Side-chain preferences of a minibinder against a DUF6673 protein

The target is a DUF6673 domain-containing protein from Thomasclavelia ramosa, possibly represented here by a single domain. The site is mostly helical and mixes nonpolar and charged side chains.

Target sequence: MSLEELKKLYDIDFEDIDFLERYYNAYTKFNNRIKSIKKDGNVIEKLKKTCEYYRKFFDEIFGNGASNKLFGNKNNIRLLEETLMTLIQENERTNERMASRRMKVQPKNRAQRRNQK

Starting binder, 89 residues: MSEEEIEEIFEEIVEELDLPEFSDDERAFFKRAVIFYLDGGFSPKTIKEGLRALLSVFFDDETKEELMEFIDRLEEAVEKVEKKREEEE

Predicted starting complex, target first:
Amino acid sequence: MSLEELKKLYDIDFEDIDFLERYYNAYTKFNNRIKSIKKDGNVIEKLKKTCEYYRKFFDEIFGNGASNKLFGNKNNIRLLEETLMTLIQENERTNERMASRRMKVQPKNRAQRRNQK
Amino acid sequence: MSEEEIEEIFEEIVEELDLPEFSDDERAFFKRAVIFYLDGGFSPKTIKEGLRALLSVFFDDETKEELMEFIDRLEEAVEKVEKKREEEE
Repeated sequence: MSLEELKKLYDIDFEDIDFLERYYNAYTKFNNRIKSIKKDGNVIEKLKKTCEYYRKFFDEIFGNGASNKLFGNKNNIRLLEETLMTLIQENERTNERMASRRMKVQPKNRAQRRNQK
Repeated sequence: MSEEEIEEIFEEIVEELDLPEFSDDERAFFKRAVIFYLDGGFSPKTIKEGLRALLSVFFDDETKEELMEFIDRLEEAVEKVEKKREEEE
């Protein structure tokens, strides 16, 4: 799902601290849940668990019912993967924009402040 | 890009990377990453981060890291393939 499609439904702002907190908390839980999947399990069962954890991830960021609104009742793993990548990409673009602003304003002072510890 | 165009450029990327003899599952996974790069417009860094969890579910750590290394080389490989195609035109 594209960023434009997501933004028609939900507010996405990685400069908003509350949004960023929900995103990173959800991502941490997602990674821990994925790690709990038994590697020796049936392939279909592993895929079902993976889709379940993707849907929980989006619900934790956007609110209860979000995964149903975004994806319906279908567990399309490629759509879930693409949508996660869309959020990752927007977070990275936001970080790059913020870093670019810092380089224009204070090129040296950051290194000096770090060294004062 | 059409499915046929993707298949053609994928085989050229495989040759450029000198991709090892992956299993059918490993090759299919790598092809999915290539499609995310070419058609989805995601960077290799984004693709690696987005697929890291799924790789851990289906592949051992050695295979996962190998696939990640080839994803890191995608940008350079694609540039070389595109350059070769332009020179042949």

All structures and binding effects below are computed, not measured, and may be mistaken.

One part of the site runs from the target's Ile77 to Glu92, with Met85 and Ile88 among several acidic residues. Another includes Phe30, Ile34, Ile37, Lys46 and Leu47. The binder meets them with its second and third helices and the loop between them. Each design is made from the running best, initially the starting binder, and compared with it. Mutations always refer to the binder.

The first design carries G40E, at a glycine in the second helix with no stable target contact. Computed binding goes down. Glu40 sits near the target's Glu82, also negative. The binder's Arg32 loses its salt bridge to Glu81, and its Phe36 leaves Glu82 and Met85, which Tyr37 now reaches. Charge repulsion may contribute in this setting, as may the rearrangement.

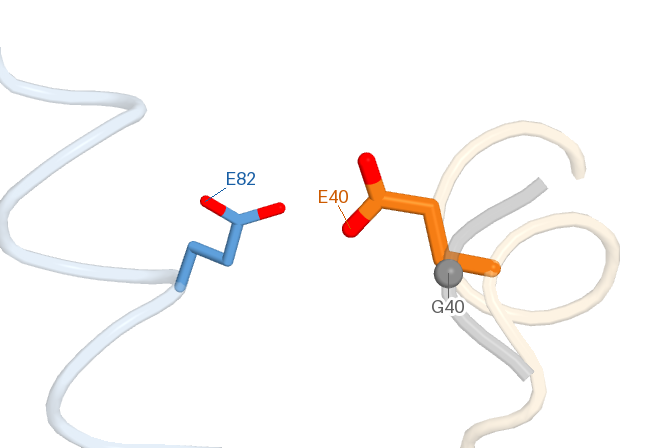
G40E beside the target's Glu82, with the old side chain gray, the new one orange and target residues blue. Each close-up shows one of several predicted models, with close polar atoms joined by dashes; the description keeps to bonds found in a majority of the models.

The next design combines R32K, F42M and V57I. Arg32 pairs with the target's Glu81, the loop residue Phe42 rests on Glu82, Met85, Thr86 and Gln89, and Val57 meets Ile34, Ile37 and Lys46. Computed binding goes down sharply. The complex cannot be modelled reliably, so there are no new contacts to interpret. Isoleucine might crowd the space that valine fills, but the three mutations cannot be separated.

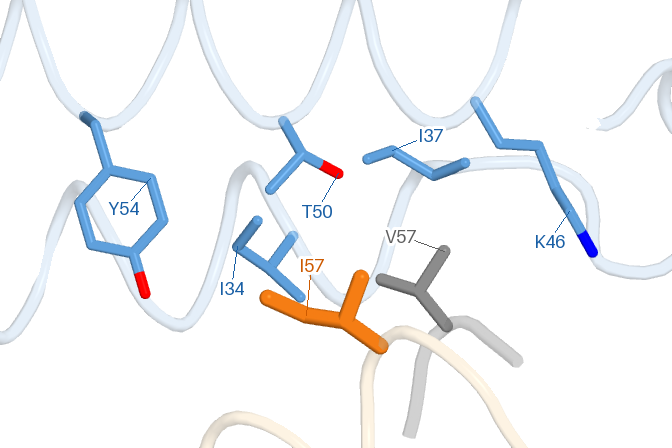
V57I overlaid on the earlier pose, with the target's Ile34, Ile37, Lys46, Thr50 and Tyr54.

T46F replaces a third-helix threonine that lies against the target's Met85 and Ile88 and hydrogen-bonds to Glu92. This single change sends computed binding far down. No dependable binding arrangement emerges. Phenylalanine cannot supply the hydroxyl's hydrogen bond, and its ring is probably too large for a position so close to the target helix.

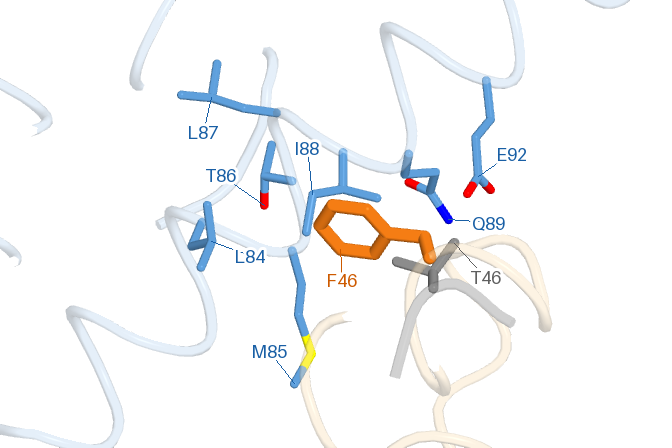
T46F overlaid on the earlier pose, with the target's Leu84 through Gln89 and Glu92.

R32L, I47A and L51H are tested together. Arg32 forms the salt bridge with the target's Glu81, Ile47 touches Met85, and Leu51 touches both. Computed binding goes down. Leu32 lies against Arg78 and His51 hydrogen-bonds to Glu81, but Ala47 scarcely reaches Met85, and the binder's Val57 loses a backbone hydrogen bond with Lys46. Thinner nonpolar cover over Met85 is one plausible cause, though no mutation is isolated.

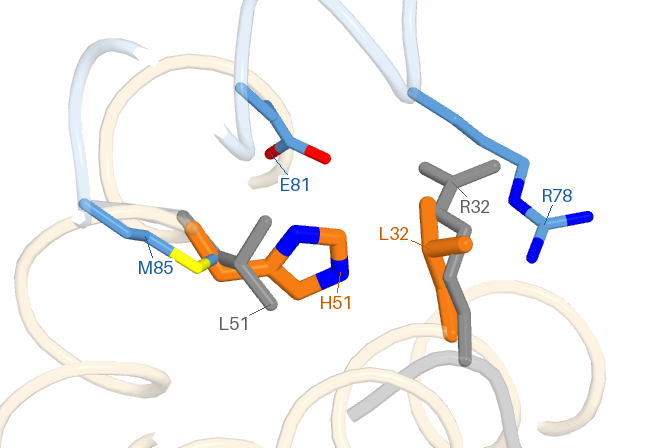
L51H and R32L with the target's Arg78, Glu81 and Met85.

Another design brings together F42Q, L51R and S56Q. Phe42 covers the target's Met85 and its neighbors, Leu51 contacts Glu81 and Met85, and Ser56 only grazes Lys39. The result is a steep drop in computed binding. The binder's placement becomes too uncertain to read. Two nonpolar contacts to Met85 are exchanged for polar side chains at once, which may be more than this surface accepts.

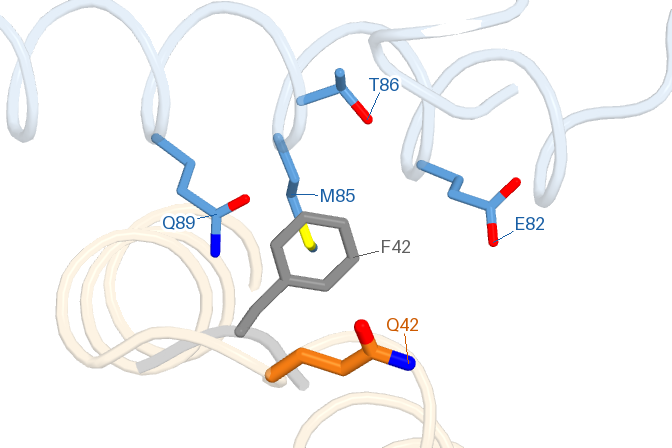
F42Q overlaid on the earlier pose, with the target's Glu82, Met85, Thr86 and Gln89.

F36L changes a second-helix phenylalanine that spans the target's Arg78, Glu81, Glu82 and Met85. Computed binding goes down. Leu36 keeps only Met85, while the binder's Ile47 loses Met85 and its Leu54 loses Glu81. Arg32 comes up against the like-charged Arg78, and Ser56 gains a backbone hydrogen bond with Lys39. In this background, the broad ring appears to cover a surface that leucine cannot.

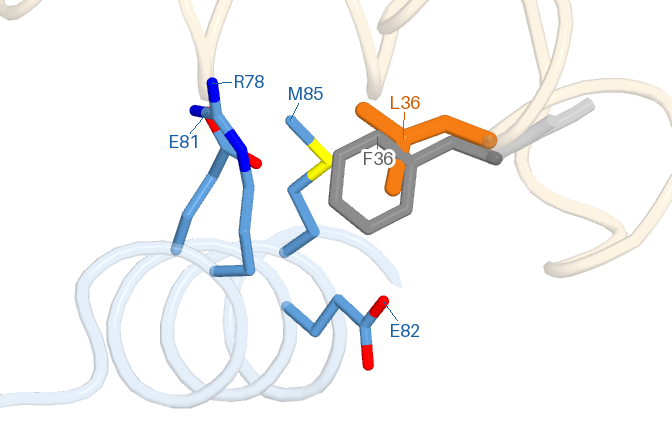
F36L with the target's Arg78, Glu81, Glu82 and Met85.

L51S alters the third-helix leucine that leans on the target's Glu81 and Met85. Computed binding goes up, and this design becomes the running best. Ser51 makes only faint contact with either residue, so added contact at this position does not explain the gain. A small polar side chain may relieve crowding, or spare the Glu81 carboxylate a nonpolar neighbor.

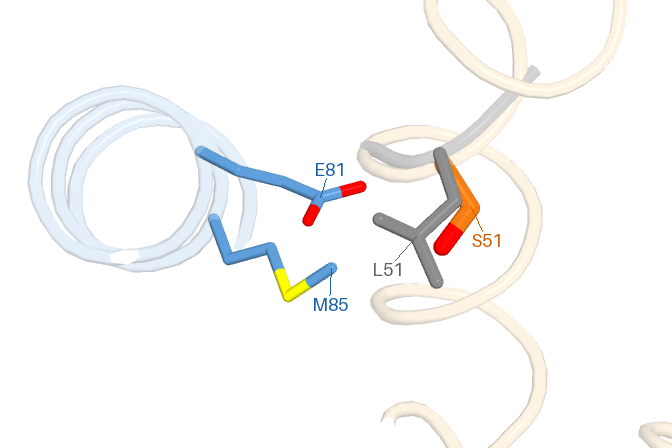
L51S with the target's Glu81 and Met85.

With Ser51 in place, the next design introduces S51R, S56M and D61Y. All three original residues touch the target lightly: Ser51 at Glu81 and Met85, Ser56 at Ile34 and Lys39, and Asp61 at Lys39. Computed binding goes down by a wide margin. No trustworthy model of the complex results. Every replacement is bulkier, so crowding is plausible. Both designs containing Arg51 fare badly despite the nearby Glu81, although each has other mutations.

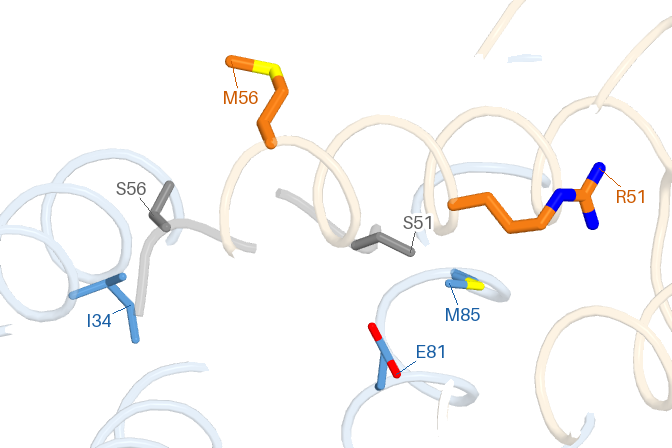
S51R and S56M overlaid on the earlier pose, with the target's Ile34, Glu81 and Met85.

F36L, F42M and F58L replace three aromatic residues. Phe36 spans the target's Arg78, Glu81, Glu82 and Met85, Phe42 meets Glu82, Met85 and Gln89, and Phe58 rests on Lys46 and Leu47. Computed binding is about the same, so the running best stands. Leu36 retains Glu82 and Met85, Met42 retains Met85, and Leu58 just brushes Leu47. The binder's Val57 loses Ile34 and Ile37, while its Arg32 gains a salt bridge to Glu82. That bridge and continued cover of Met85 may offset the losses. The earlier cost of F36L seems to depend on context.

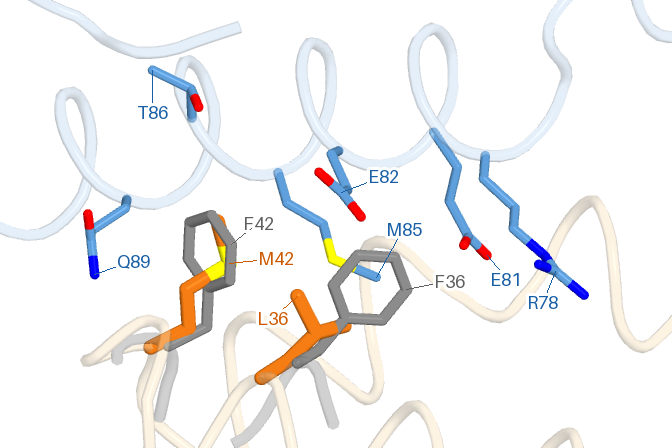
F42M and F36L with the target's Arg78, Glu81, Glu82, Met85, Thr86 and Gln89.

The following design carries G41N, F42Y and L54I. In the loop, Gly41 is marginally in reach of the target's Gln89 and Phe42 contacts Glu82, Met85 and Gln89; in the third helix, Leu54 contacts Ile77 and Glu81. Here computed binding goes down. Asn41 gains a backbone hydrogen bond with Gln89 and Tyr42 a hydrogen bond with Thr86, but Tyr42 leaves Glu82, Ile54 keeps only Ile77, and the binder's Phe36 loses Arg78 and Glu81. The new bonds apparently do not repay the lost packing.

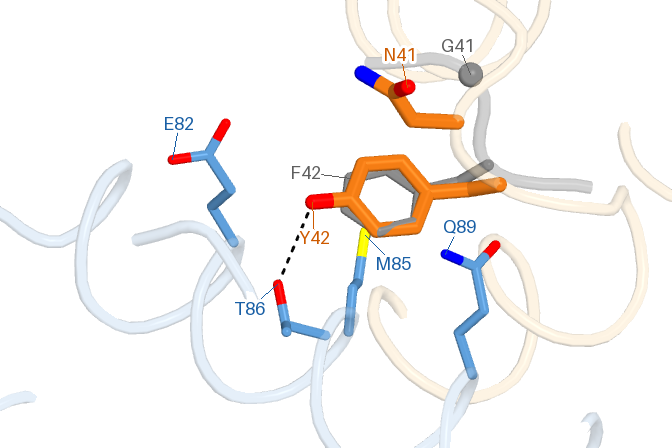
F42Y and G41N with the target's Glu82, Met85, Thr86 and Gln89.

R32Q, A53P and L55A come next. Arg32 holds the salt bridge to the target's Glu81, Ala53 sits against Phe30 and Ile34, and Leu55 has no lasting target contact. Computed binding goes up, and all three mutations join L51S in the running best. Gln32 lies against Arg78, Pro53 keeps Phe30 and Ile34, and Ala55 remains out of contact. The gain comes despite the lost bridge and the approach of the binder's Glu49 to the like-charged Glu92. Neutral glutamine may suit Arg78, and proline, though it often disrupts helices, may fit the nonpolar patch more fully. No single mutation can be credited.

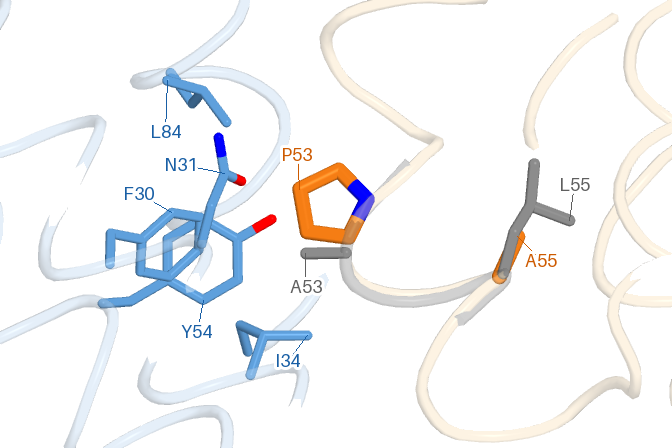
A53P and L55A with the target's Phe30, Asn31, Ile34, Tyr54 and Leu84.

On this background, F36Y is combined with G40E and K84R. Phe36 now touches the target's Glu81, Glu82 and Met85, while Gly40 and Lys84 make no regular contact. Computed binding holds roughly level, and the mutations are not kept. Tyr36 hydrogen-bonds to Glu81 but leaves Glu82, Glu40 lies near Glu82, and Arg84 stays clear of the target. The binder's Lys45 gains contact with Glu92, while Ile47 loses Met85 and Val57 loses Ile37. These shifts may cancel.

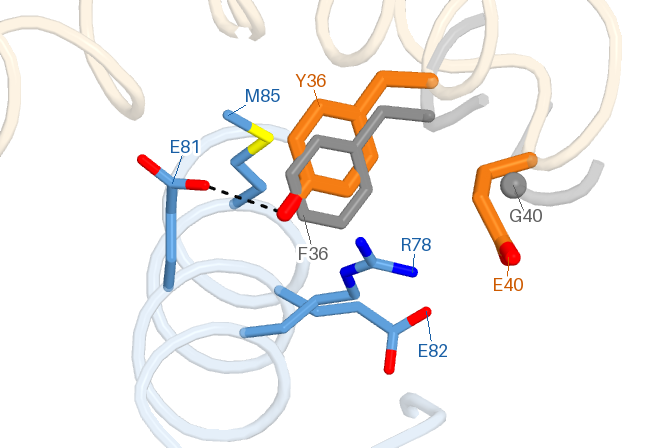
F36Y and G40E with the target's Arg78, Glu81, Glu82 and Met85.

G40E is then tested alone on the running best, where Gly40 still has no stable partner. Computed binding is essentially unchanged. Glu40 again approaches the target's Glu82, and the binder's Lys45 gains contact with Glu92. The like-charge pairing therefore does not by itself explain the first design's decline. This time Phe36 keeps its contacts and there is no Arg32 bridge to lose, which may account for the difference.

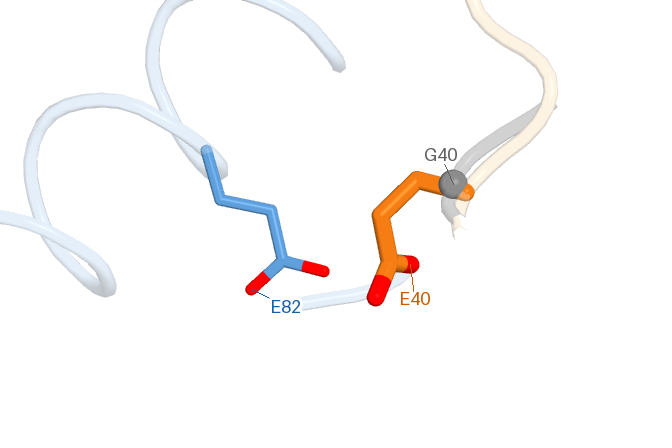
G40E with the target's Glu82.

K45R, F58M and F59R form another design. Lys45 skims the target's Glu92, Phe58 contacts Val43, Lys46 and Leu47, and Phe59 has a backbone hydrogen bond with Lys39. Computed binding neither rises nor falls appreciably, leaving the running best in place. Arg45 forms a salt bridge with Glu92, and the binder's Ser43 and Val57 gain backbone hydrogen bonds with Gln89 and Lys46, respectively. However, Met58 keeps only Leu47 and Arg59 hardly reaches Lys39. Polar gains may balance these losses.

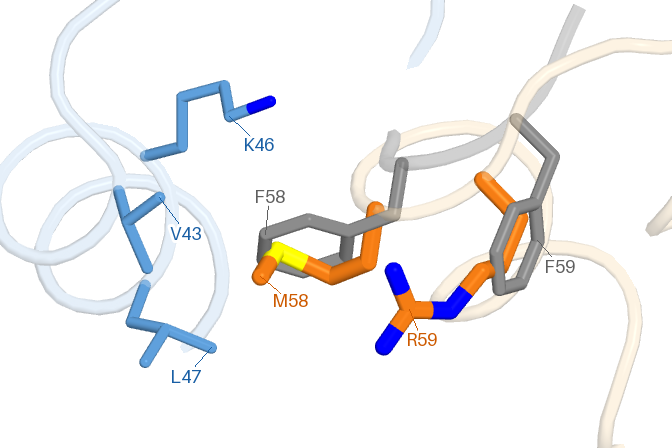
F58M and F59R with the target's Val43, Lys46 and Leu47.

F70Y adds a hydroxyl to a fourth-helix phenylalanine that has no consistent target contact. Computed binding stays about where it is, and the mutation is not retained. Tyr70 is also away from the interface, which probably explains the lack of effect.

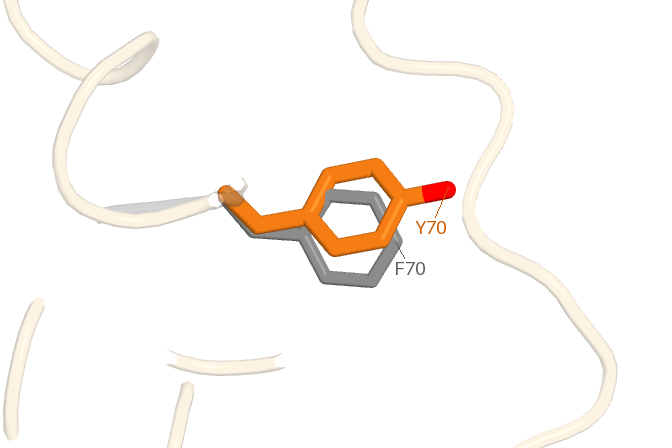
F70Y, with no target residue close enough to be drawn.

F36Y is also tested alone, replacing the ring that lies over the target's Glu81, Glu82 and Met85. Computed binding shows no clear change, so Phe36 stays. Tyr36 keeps those contacts and adds a hydrogen bond to Glu81, while the binder's Ile47 loses Met85. The bond may only compensate for that loss and for the water displaced from the two polar groups.

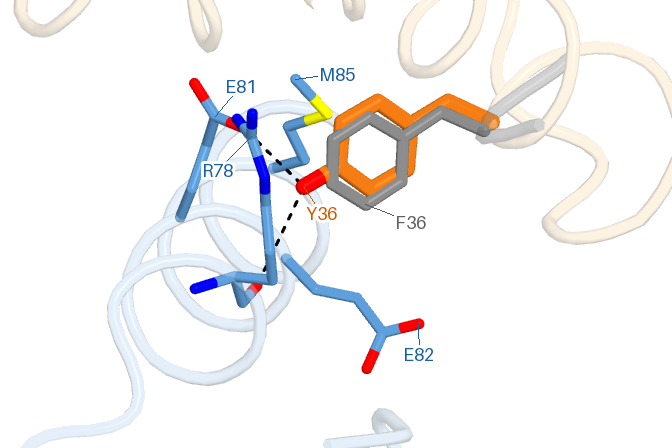
F36Y with the target's Arg78, Glu81, Glu82 and Met85.

The best design overall carries R32Q, L51S, A53P and L55A. It is predicted to bind better than the starting binder, and its interface is modelled with confidence.

Final sequence: MSEEEIEEIFEEIVEELDLPEFSDDERAFFKQAVIFYLDGGFSPKTIKEGSRPLASVFFDDETKEELMEFIDRLEEAVEKVEKKREEEE

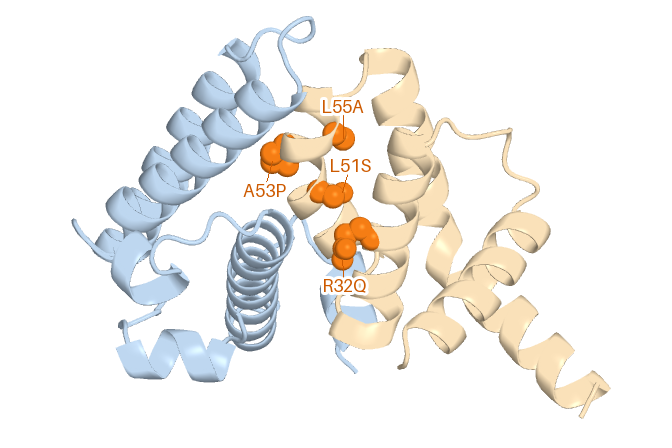
The whole final complex, with the target pale blue, the binder pale orange and side chains that differ from the start as orange spheres.

The predictions favor a binder that surrounds the target's Met85 with Phe36, Phe42, Thr46 and Ile47. Position 36 does equally well with phenylalanine or tyrosine, whereas leucine there and methionine at 42 are tolerated only in one combination. Position 46 appears to need a compact side chain, with threonine also bonding to Glu92. Position 51 favors small, polar serine over leucine, and position 32 accepts neutral glutamine beside Arg78 without a salt bridge to Glu81. The rest of the interface is largely nonpolar: the binder's Pro53 meets Phe30 and Ile34, Leu54 meets Ile77, Val57 meets Ile34 and Ile37, and Phe58 meets Val43 and Leu47. At the edge, its Phe59 and Asp61 make polar contacts with Lys39.

The predictions argue against phenylalanine at 46 and, less directly, against arginine at 51 or combinations that strip nonpolar cover from Met85. Glutamate at 40 is neutral at best. Extra hydrogen bonds and salt bridges bring no predicted gain in the designs where they come at the expense of packing.